# Mutating a minibinder against the damage-inducible protein DinB

The target is the damage-inducible protein DinB from Pseudomonadota.

Target sequence: MDSNNLLFKMLHYQAWANDEMFEAMKGLDAGQYAEERQSALKLMNHCLVVNKIFAAHLVGDRHGFAADKTPETPKLNELRIEVAILDRWYLDYVKMATQT

Starting binder sequence: SEKEDLEAVLEILRTFKANLGDDEASRARVQRLIDVIEGSPDRTIVGYVFANIFAMASYAEQNSGKLADLAKKQARKAVELLEKDVEEIKAKN

A model of the two together, with the target as the first chain:
Amino acid sequence: MDSNNLLFKMLHYQAWANDEMFEAMKGLDAGQYAEERQSALKLMNHCLVVNKIFAAHLVGDRHGFAADKTPETPKLNELRIEVAILDRWYLDYVKMATQT
Amino acid sequence: SEKEDLEAVLEILRTFKANLGDDEASRARVQRLIDVIEGSPDRTIVGYVFANIFAMASYAEQNSGKLADLAKKQARKAVELLEKDVEEIKAKN
């Protein structure tokens, strides 16, 4: 009970924080800050892959996300979209799990 | 099957805690997060929620710059919101 409420609140905050981080990356000059941007992108992509693995465990099925693939680091805009979609998925999952 | 990933998440949180220095209130808050993750029946979701924000914070402890500063602020706010949410849930029950 308490853990599900915490998860929903933290997942909501994580979605907001991820979007804020992507806005911050976008605001840095791609040439001058290329290394800082790339290091942050690599870490965000690692988190996305781990999150897809966890999502696959939650549904017990391979129809959801491809948990065992490790793509090359995407471009900033592509990764931002994938992260936003997965963040939304987790919010919906926790919301549906608590209705029973 | 992904127990190694969960242990890596816990290690990130312990490293983040160690780097908080003399901020005992924040260290205690992070320890409560570690305890929740270790005690949760569904550790996969709990581990995921906390790891992403604190992975960026661990990056920030090894680096400097505008993204590192933002990551530290986000992690500290996550700890504050978690404590506030727990207190609100207890008050309702």
């Amino acid at each position: 009970m308490d853990s599900n409420n915490l998860l929903f609140k933290m997942l909501h905050y994580q979605a907001w924080a991820n979007d804020e981080m992507f806005e911050a990356m976008k605001g840095l000059d791609a040439g001058q800050y290329a290394e800082e941007r790339q290091s942050a992108l690599k870490l965000m992509n690692h988190c996305l892959v781990v999150n897809k693995i966890f999502a696959a465990h939650l549904v017990g099925d391979r129809h959801g996300f491809a948990a065992d693939k490790t793509p090359e680091t995407p471009k900033l805009n592509e990764l931002r979209i994938e992260v936003a979609i997965l963040d939304r998925w987790y919010l919906d999952y926790v919301k549906m799990a608590t209705q029973t | 099957s992904e127990k190694e990933d969960l242990e890596a998440v816990l290690e990130i949180l312990r490293t983040f805690k160690a780097n908080l220095g003399d901020d005992e209130a924040s260290r205690a808050r992070v320890q409560r997060l570690i305890d929740v993750i270790e005690g949760s029946p569904d550790r996969t979701i709990v581990g995921y929620v906390f790891a992403n924000i604190f992975a960026m914070a661990s990056y920030a402890e090894q680096n400097s710059g505008k993204l590192a500063d933002l990551a530290k602020k986000q992690a500290r706010k996550a700890v504050e919101l978690l404590e506030k949410d727990v207190e609100e849930i207890k008050a309702k029950n």

All structures and binding effects described here, however reasonable they seem, are computed rather than measured.

## 1. E2D, Y48Q, F50H and Q74R

In the starting binder, the first parent, Tyr48 lies against target Phe54 and Tyr90, and Phe50 against target Met10. Binder Gln74 hydrogen-bonds to target Tyr13, Ala17 and Glu20, while Glu2 makes no lasting contact.

Predicted binding is greatly reduced, and the mutant cannot be placed reliably on the target. Making aromatic interface residues more polar may remove useful hydrophobic surface, but no single mutation can be blamed. The parent is kept.

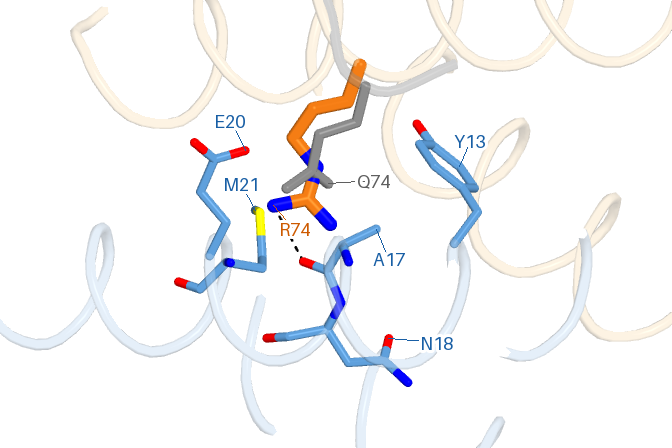
The Q74R site near target Tyr13, Ala17 and Glu20, with the old side chain in gray, the new one in orange and target residues in blue. The close-ups each come from a single predicted structure, whose polar contacts are dashed; the text follows the consensus of the predictions, so the two can differ.

## 2. F16M, D23N, Y48M and M56F

On binder helix 3, Tyr48 touches target Phe54 and Tyr90, and Met56 sits among target Met21, Leu43 and Met44. Binder Phe16 and Asp23 have no stable partners on the target.

This mutant is expected to be a much stronger binder and becomes the parent. Met48 keeps the tyrosine's partners and adds target Asn51, while Phe56 extends to target Cys47. Binder Tyr59 gains a hydrogen bond to target Ser39, although binder Val49 and Ile53 lose some packing. A flexible chain may suit position 48 and a rigid ring the hydrophobic patch facing 56, but this mutant does not separate their effects.

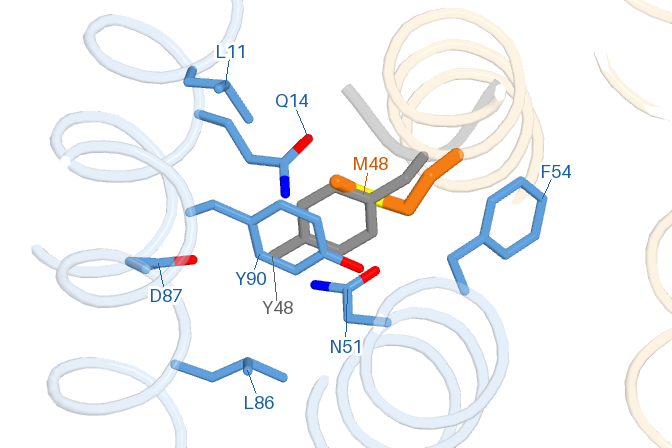
The Y48M site, with target residues including Asn51, Phe54 and Tyr90.

## 3. D42A

Asp42, near the start of binder helix 3, has no persistent contact with the target.

Predicted binding is improved, and Ala42 is carried forward. The alanine only grazes target Leu7, so new packing explains little. The gain may instead come from removing a charge beside a hydrophobic surface, or from alanine's greater preference for helices.

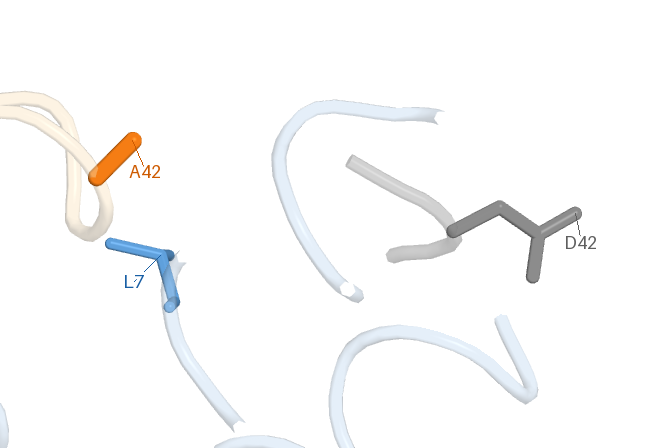
D42A beside target Leu7, with the old binder superimposed on the new pose.

## 4. A51G, Y59Q, K66M and K92G

Binder Tyr59 hydrogen-bonds to target Ser39 and rests against Ser39, Ala40 and Leu43. Binder Lys66 makes a backbone hydrogen bond to target Glu36. The binder's Ala51 brushes target Val50 and Phe54, and its Lys92 has no regular partner.

Together the mutations are predicted to be highly damaging, and none is kept. Gln59 retains only target Leu43, whereas Met66 preserves the backbone bond and adds target Leu28. Loss of the tyrosine's contacts is a plausible cause, though the glycines could also destabilize their helices.

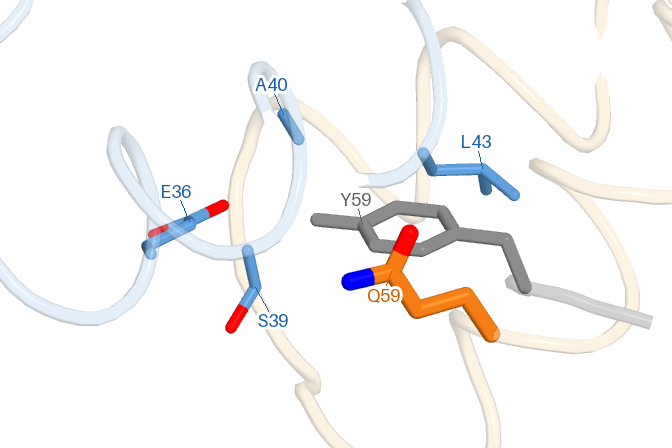
Y59Q with target Glu36, Ser39, Ala40 and Leu43.

## 5. R32L, M48W, N52L and F56L

Along binder helix 3, Met48 touches target Asn51, Phe54 and Tyr90, and Phe56 touches target Met21, Leu43, Met44 and Cys47. Between them, Asn52 meets target Gln14 and Cys47 and hydrogen-bonds to Asn51. Binder Arg32 lacks a steady contact.

The combination is predicted to weaken binding severely, so the parent stands. No dependable model of the complex emerges. Tryptophan may crowd its site, Leu52 cannot form the side-chain hydrogen bond, and Leu56 offers less surface than a ring; any of these could contribute.

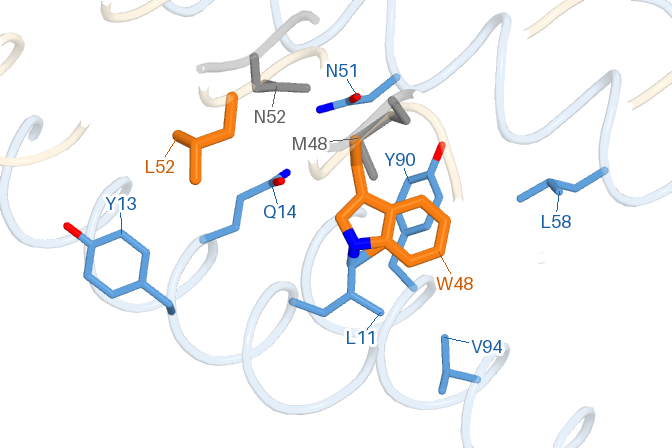
M48W and N52L, with target residues including Leu11, Gln14, Asn51 and Tyr90.

## 6. M48Y

This mutation restores the starting tyrosine in place of binder Met48, which lies against target Asn51, Phe54 and Tyr90.

The reversion is predicted to be deleterious, and methionine stays. Tyr48 keeps those partners, adds target Leu11 and Gln14, and hydrogen-bonds to Gln14. More contacts thus need not mean a better fit: the rigid ring may settle less comfortably here than methionine does.

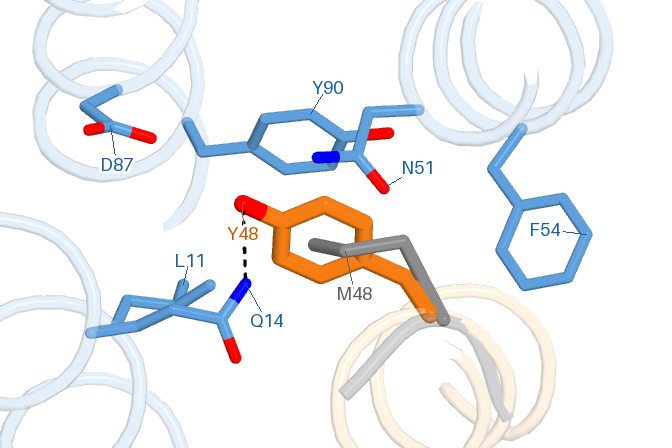
M48Y among target Leu11, Gln14, Asn51, Phe54 and Tyr90.

## 7. Q74L

Gln74, on binder helix 4, hydrogen-bonds to target Glu20 and the backbone of Ala17, and makes a backbone hydrogen bond to target Tyr13.

Predicted binding is essentially unchanged, and the parent is retained. Leu74 keeps the bond to Tyr13 and lies against target Trp16, Ala17, Glu20 and Met21. Nonpolar packing appears to compensate for the lost side-chain hydrogen bonds.

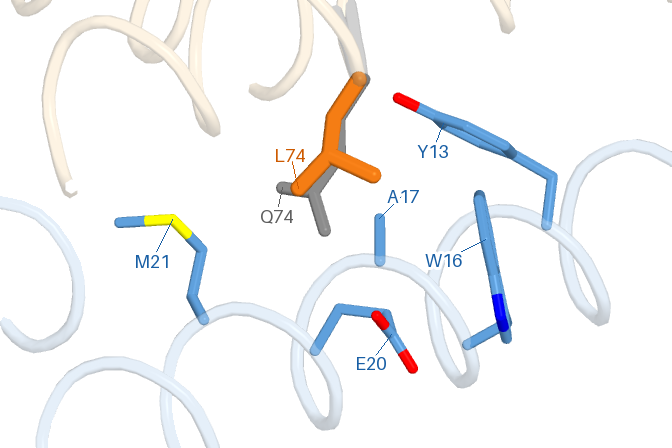
Q74L with target Tyr13, Trp16, Ala17, Glu20 and Met21.

## 8. V9T

Val9 belongs to binder helix 1 and makes no sustained contact with the target.

The mutation is predicted to be neutral and is not adopted. Thr9 does not engage the target either, and its similarity in shape to valine probably leaves the fold undisturbed.

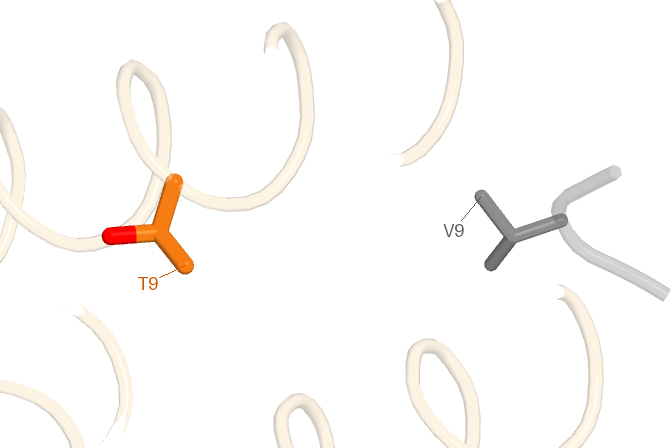
V9T, with the old binder overlaid on the new pose and no target residue near enough to draw.

## 9. R32Y, M48F and K77M

Binder Met48 contacts target Asn51, Phe54 and Tyr90, and binder Lys77 leans on target Tyr13. Arg32, on binder helix 2, has no consistent target partner.

The mutant is expected to be a weaker binder and is set aside. Phe48 adds target Leu11 and Met77 adds target Trp16, so lost contacts do not explain the result. The resemblance to M48Y suggests that the ring at 48 is unfavorable, although the other mutations may contribute.

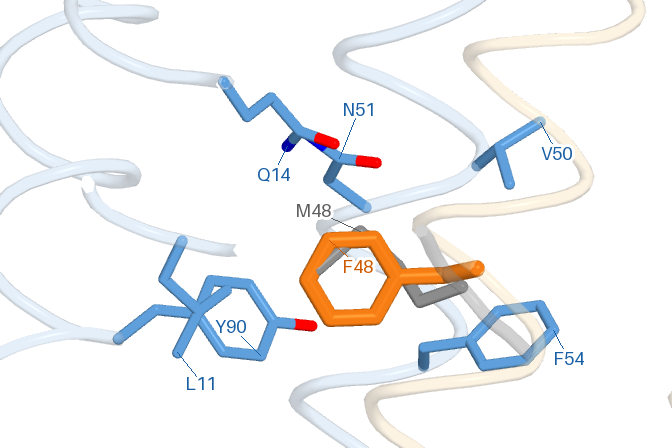
M48F, with target residues including Leu11, Asn51, Phe54 and Tyr90.

## 10. Y59V, G65S, L67F and L81V

Binder Tyr59 covers target Ser39, Ala40 and Leu43, and the binder's loop residue Gly65 just reaches target Glu36. On binder helix 4, Leu67 nestles among target Met21, Ala24, Met25, Leu28, Glu36 and Ala40, while Leu81 touches target Tyr13.

Predicted binding is sharply reduced, with no trustworthy binding mode, and the parent remains. The valines shorten contacting side chains, phenylalanine may overfill the site of Leu67, and serine may strain the loop. These effects cannot be told apart.

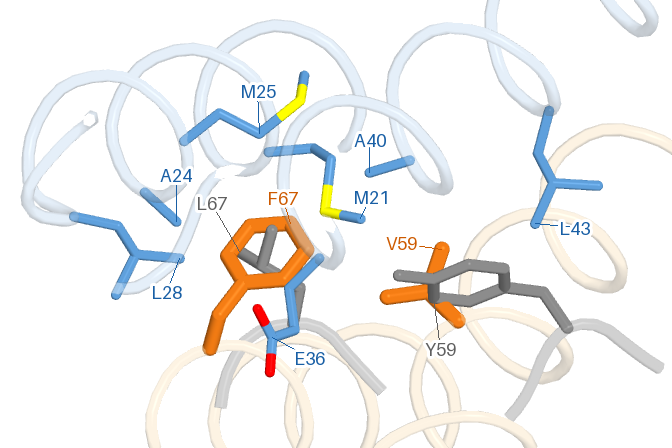
L67F and Y59V, with target residues including Met21, Leu28, Glu36, Ala40 and Leu43.

## 11. S64D, L82E and D85S

Ser64, in a binder loop, lightly touches target Glu36. On binder helix 4, Leu82 meets target Met10, and Asp85 rests on target Leu6 and forms a salt bridge with Lys9.

These mutations are predicted to be tolerated, without a gain, and are not carried forward. Asp64 still skims target Glu36, Glu82 still reaches Met10, and Ser85 keeps Leu6 but loses the salt bridge. That ion pair may be worth little, as is common where water competes for the charges.

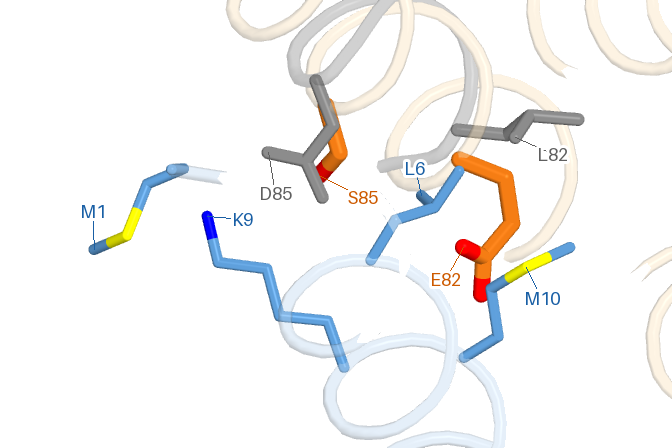
D85S and L82E with target Met1, Leu6, Lys9 and Met10.

## 12. Y59Q, K66Q and E88D

Binder Tyr59 lies across target Ser39, Ala40 and Leu43 and hydrogen-bonds to the serine. Binder Lys66 has its backbone bond to target Glu36, and binder Glu88 makes no lasting contact.

The set is predicted to be strongly deleterious and is discarded. The binder shifts on the target, and its Ile45 and Met48 lose target Tyr90. Gln66 keeps the backbone bond and adds target Leu28, but Gln59 again holds only Leu43. The parallel with mutant 4, now without added glycines, points toward Y59Q without isolating it.

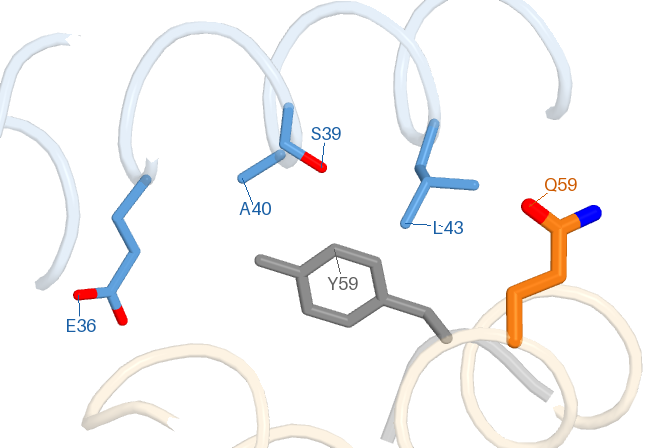
The Y59Q site beside target Glu36, Ser39, Ala40 and Leu43.

## 13. M48F

Binder Met48, in contact with target Asn51, Phe54 and Tyr90, becomes phenylalanine with no accompanying mutation.

M48F is predicted to weaken binding, so Met48 is kept. The ring adds target Leu11, while binder Ile45 loses target Tyr90. Since phenylalanine and tyrosine each fall short of methionine, the likely difficulty is the ring's bulk or rigidity rather than the hydroxyl group.

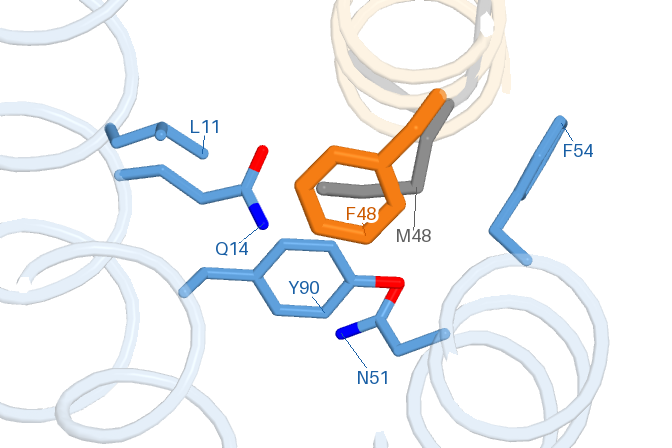
M48F with target Leu11, Gln14, Asn51, Phe54 and Tyr90.

## 14. Y59M, L70A and L82S

Binder Tyr59 engages target Ser39, Ala40 and Leu43. On binder helix 4, Leu70 lies against target Glu20 and Met21, and Leu82 against target Met10.

A far weaker binder is expected, and the parent is unchanged. The mutant finds no well-defined position on the target. Trimming both leucines while removing the tyrosine ring probably sacrifices too much packing, though each mutation's share is unknown.

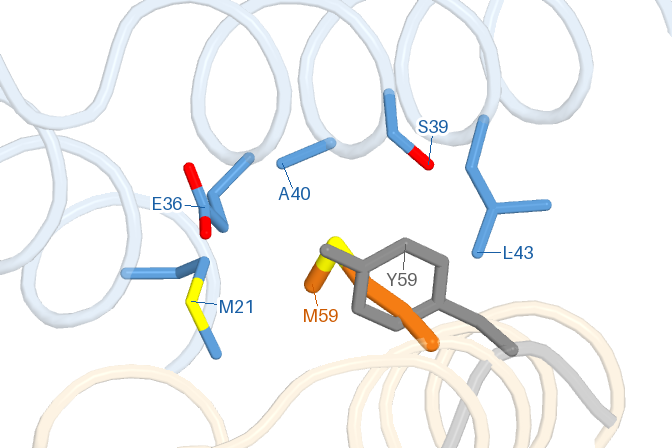
Y59M with target Met21, Glu36, Ser39, Ala40 and Leu43.

## 15. G65N

Gly65 lies in the loop between binder helices 3 and 4 and makes only a glancing contact with target Glu36.

This single mutation is predicted to be severely damaging and is rejected. No convincing complex is modelled, and so slight a contact hardly explains why. Glycine allows unusual backbone angles and close approaches, so a side chain here may distort the loop or collide with the target, displacing binder Lys66 and Leu67.

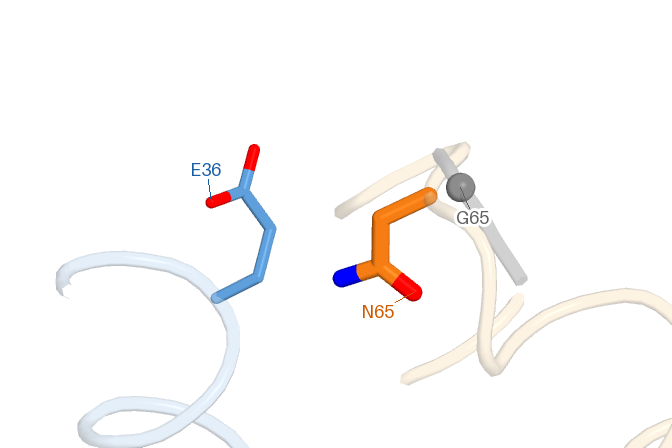
G65N next to target Glu36.

## 16. P41L, K66I and Q74L

Pro41, at the start of binder helix 3, scarcely reaches target Leu58 and Tyr93. Binder Lys66 has a backbone bond to target Glu36, and binder Gln74 hydrogen-bonds to target Tyr13, Ala17 and Glu20.

The combination is predicted to be advantageous and becomes the parent. Leu41 settles against target Leu7 and Tyr93, Ile66 preserves the backbone bond, and Leu74 meets target Trp16, Ala17, Glu20 and Met21. Binder Ala42 now packs against target Leu7, and binder Ile45 exchanges target Leu58 and Tyr93 for Val94. Because Q74L alone is predicted to be neutral, the gain probably involves P41L or K66I. The added packing near position 41 is a plausible source, but neither mutation is tested alone.

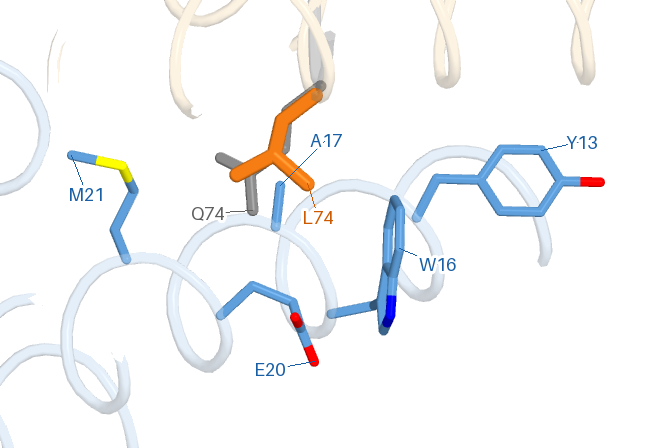
The Q74L site among target Tyr13, Trp16, Ala17, Glu20 and Met21.

## The resulting design and what DinB wants from a binder

Mutant 16 is the best design overall, carrying F16M, D23N, P41L, D42A, Y48M, M56F, K66I and Q74L. Its interface is modelled with confidence, and predicted binding is greatly improved over the start.

Final binder sequence: SEKEDLEAVLEILRTMKANLGDNEASRARVQRLIDVIEGSLARTIVGMVFANIFAFASYAEQNSGILADLAKKLARKAVELLEKDVEEIKAKN

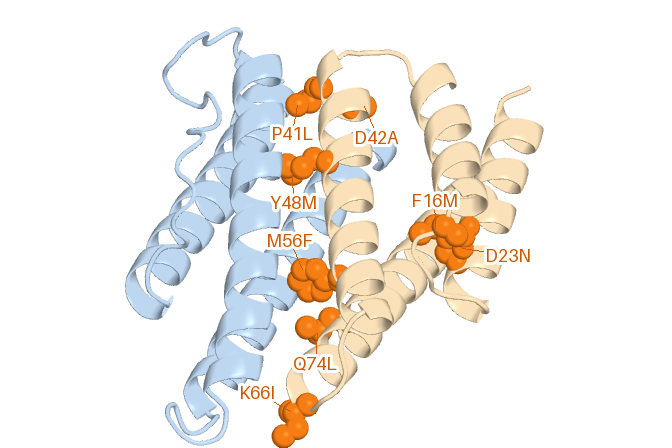
The whole final complex, with the target in pale blue, the binder in pale orange and side chains that differ from the start as orange spheres.

The predictions favor a largely hydrophobic face on binder helices 3 and 4. Helix 3 begins with nonpolar Leu41, Ala42 and Ile45 around target Leu7. It continues with flexible Met48 against target Phe54 and Tyr90, polar Asn52 bonded to target Gln14 and Asn51, and aromatic Phe56 against target Met21, Leu43 and Met44. Tyr59 supplies both a ring and a hydrogen bond at target Ser39. After Gly65 in the loop, leucines 67, 70 and 74 cover the target surface from Trp16 to Leu28. Single mutations support the preferences for Ala42, Met48 and Gly65; the others are inferred from contacts and combined mutations.

The predictions argue against aspartate at binder position 42, an aromatic ring at 48 and replacement of Gly65. They also discourage losing Tyr59, although it is only ever changed alongside other residues. There is more freedom at position 74, which accepts glutamine or leucine, and at 64, 82 and 85, where the polar replacements tried together are predicted to be tolerated.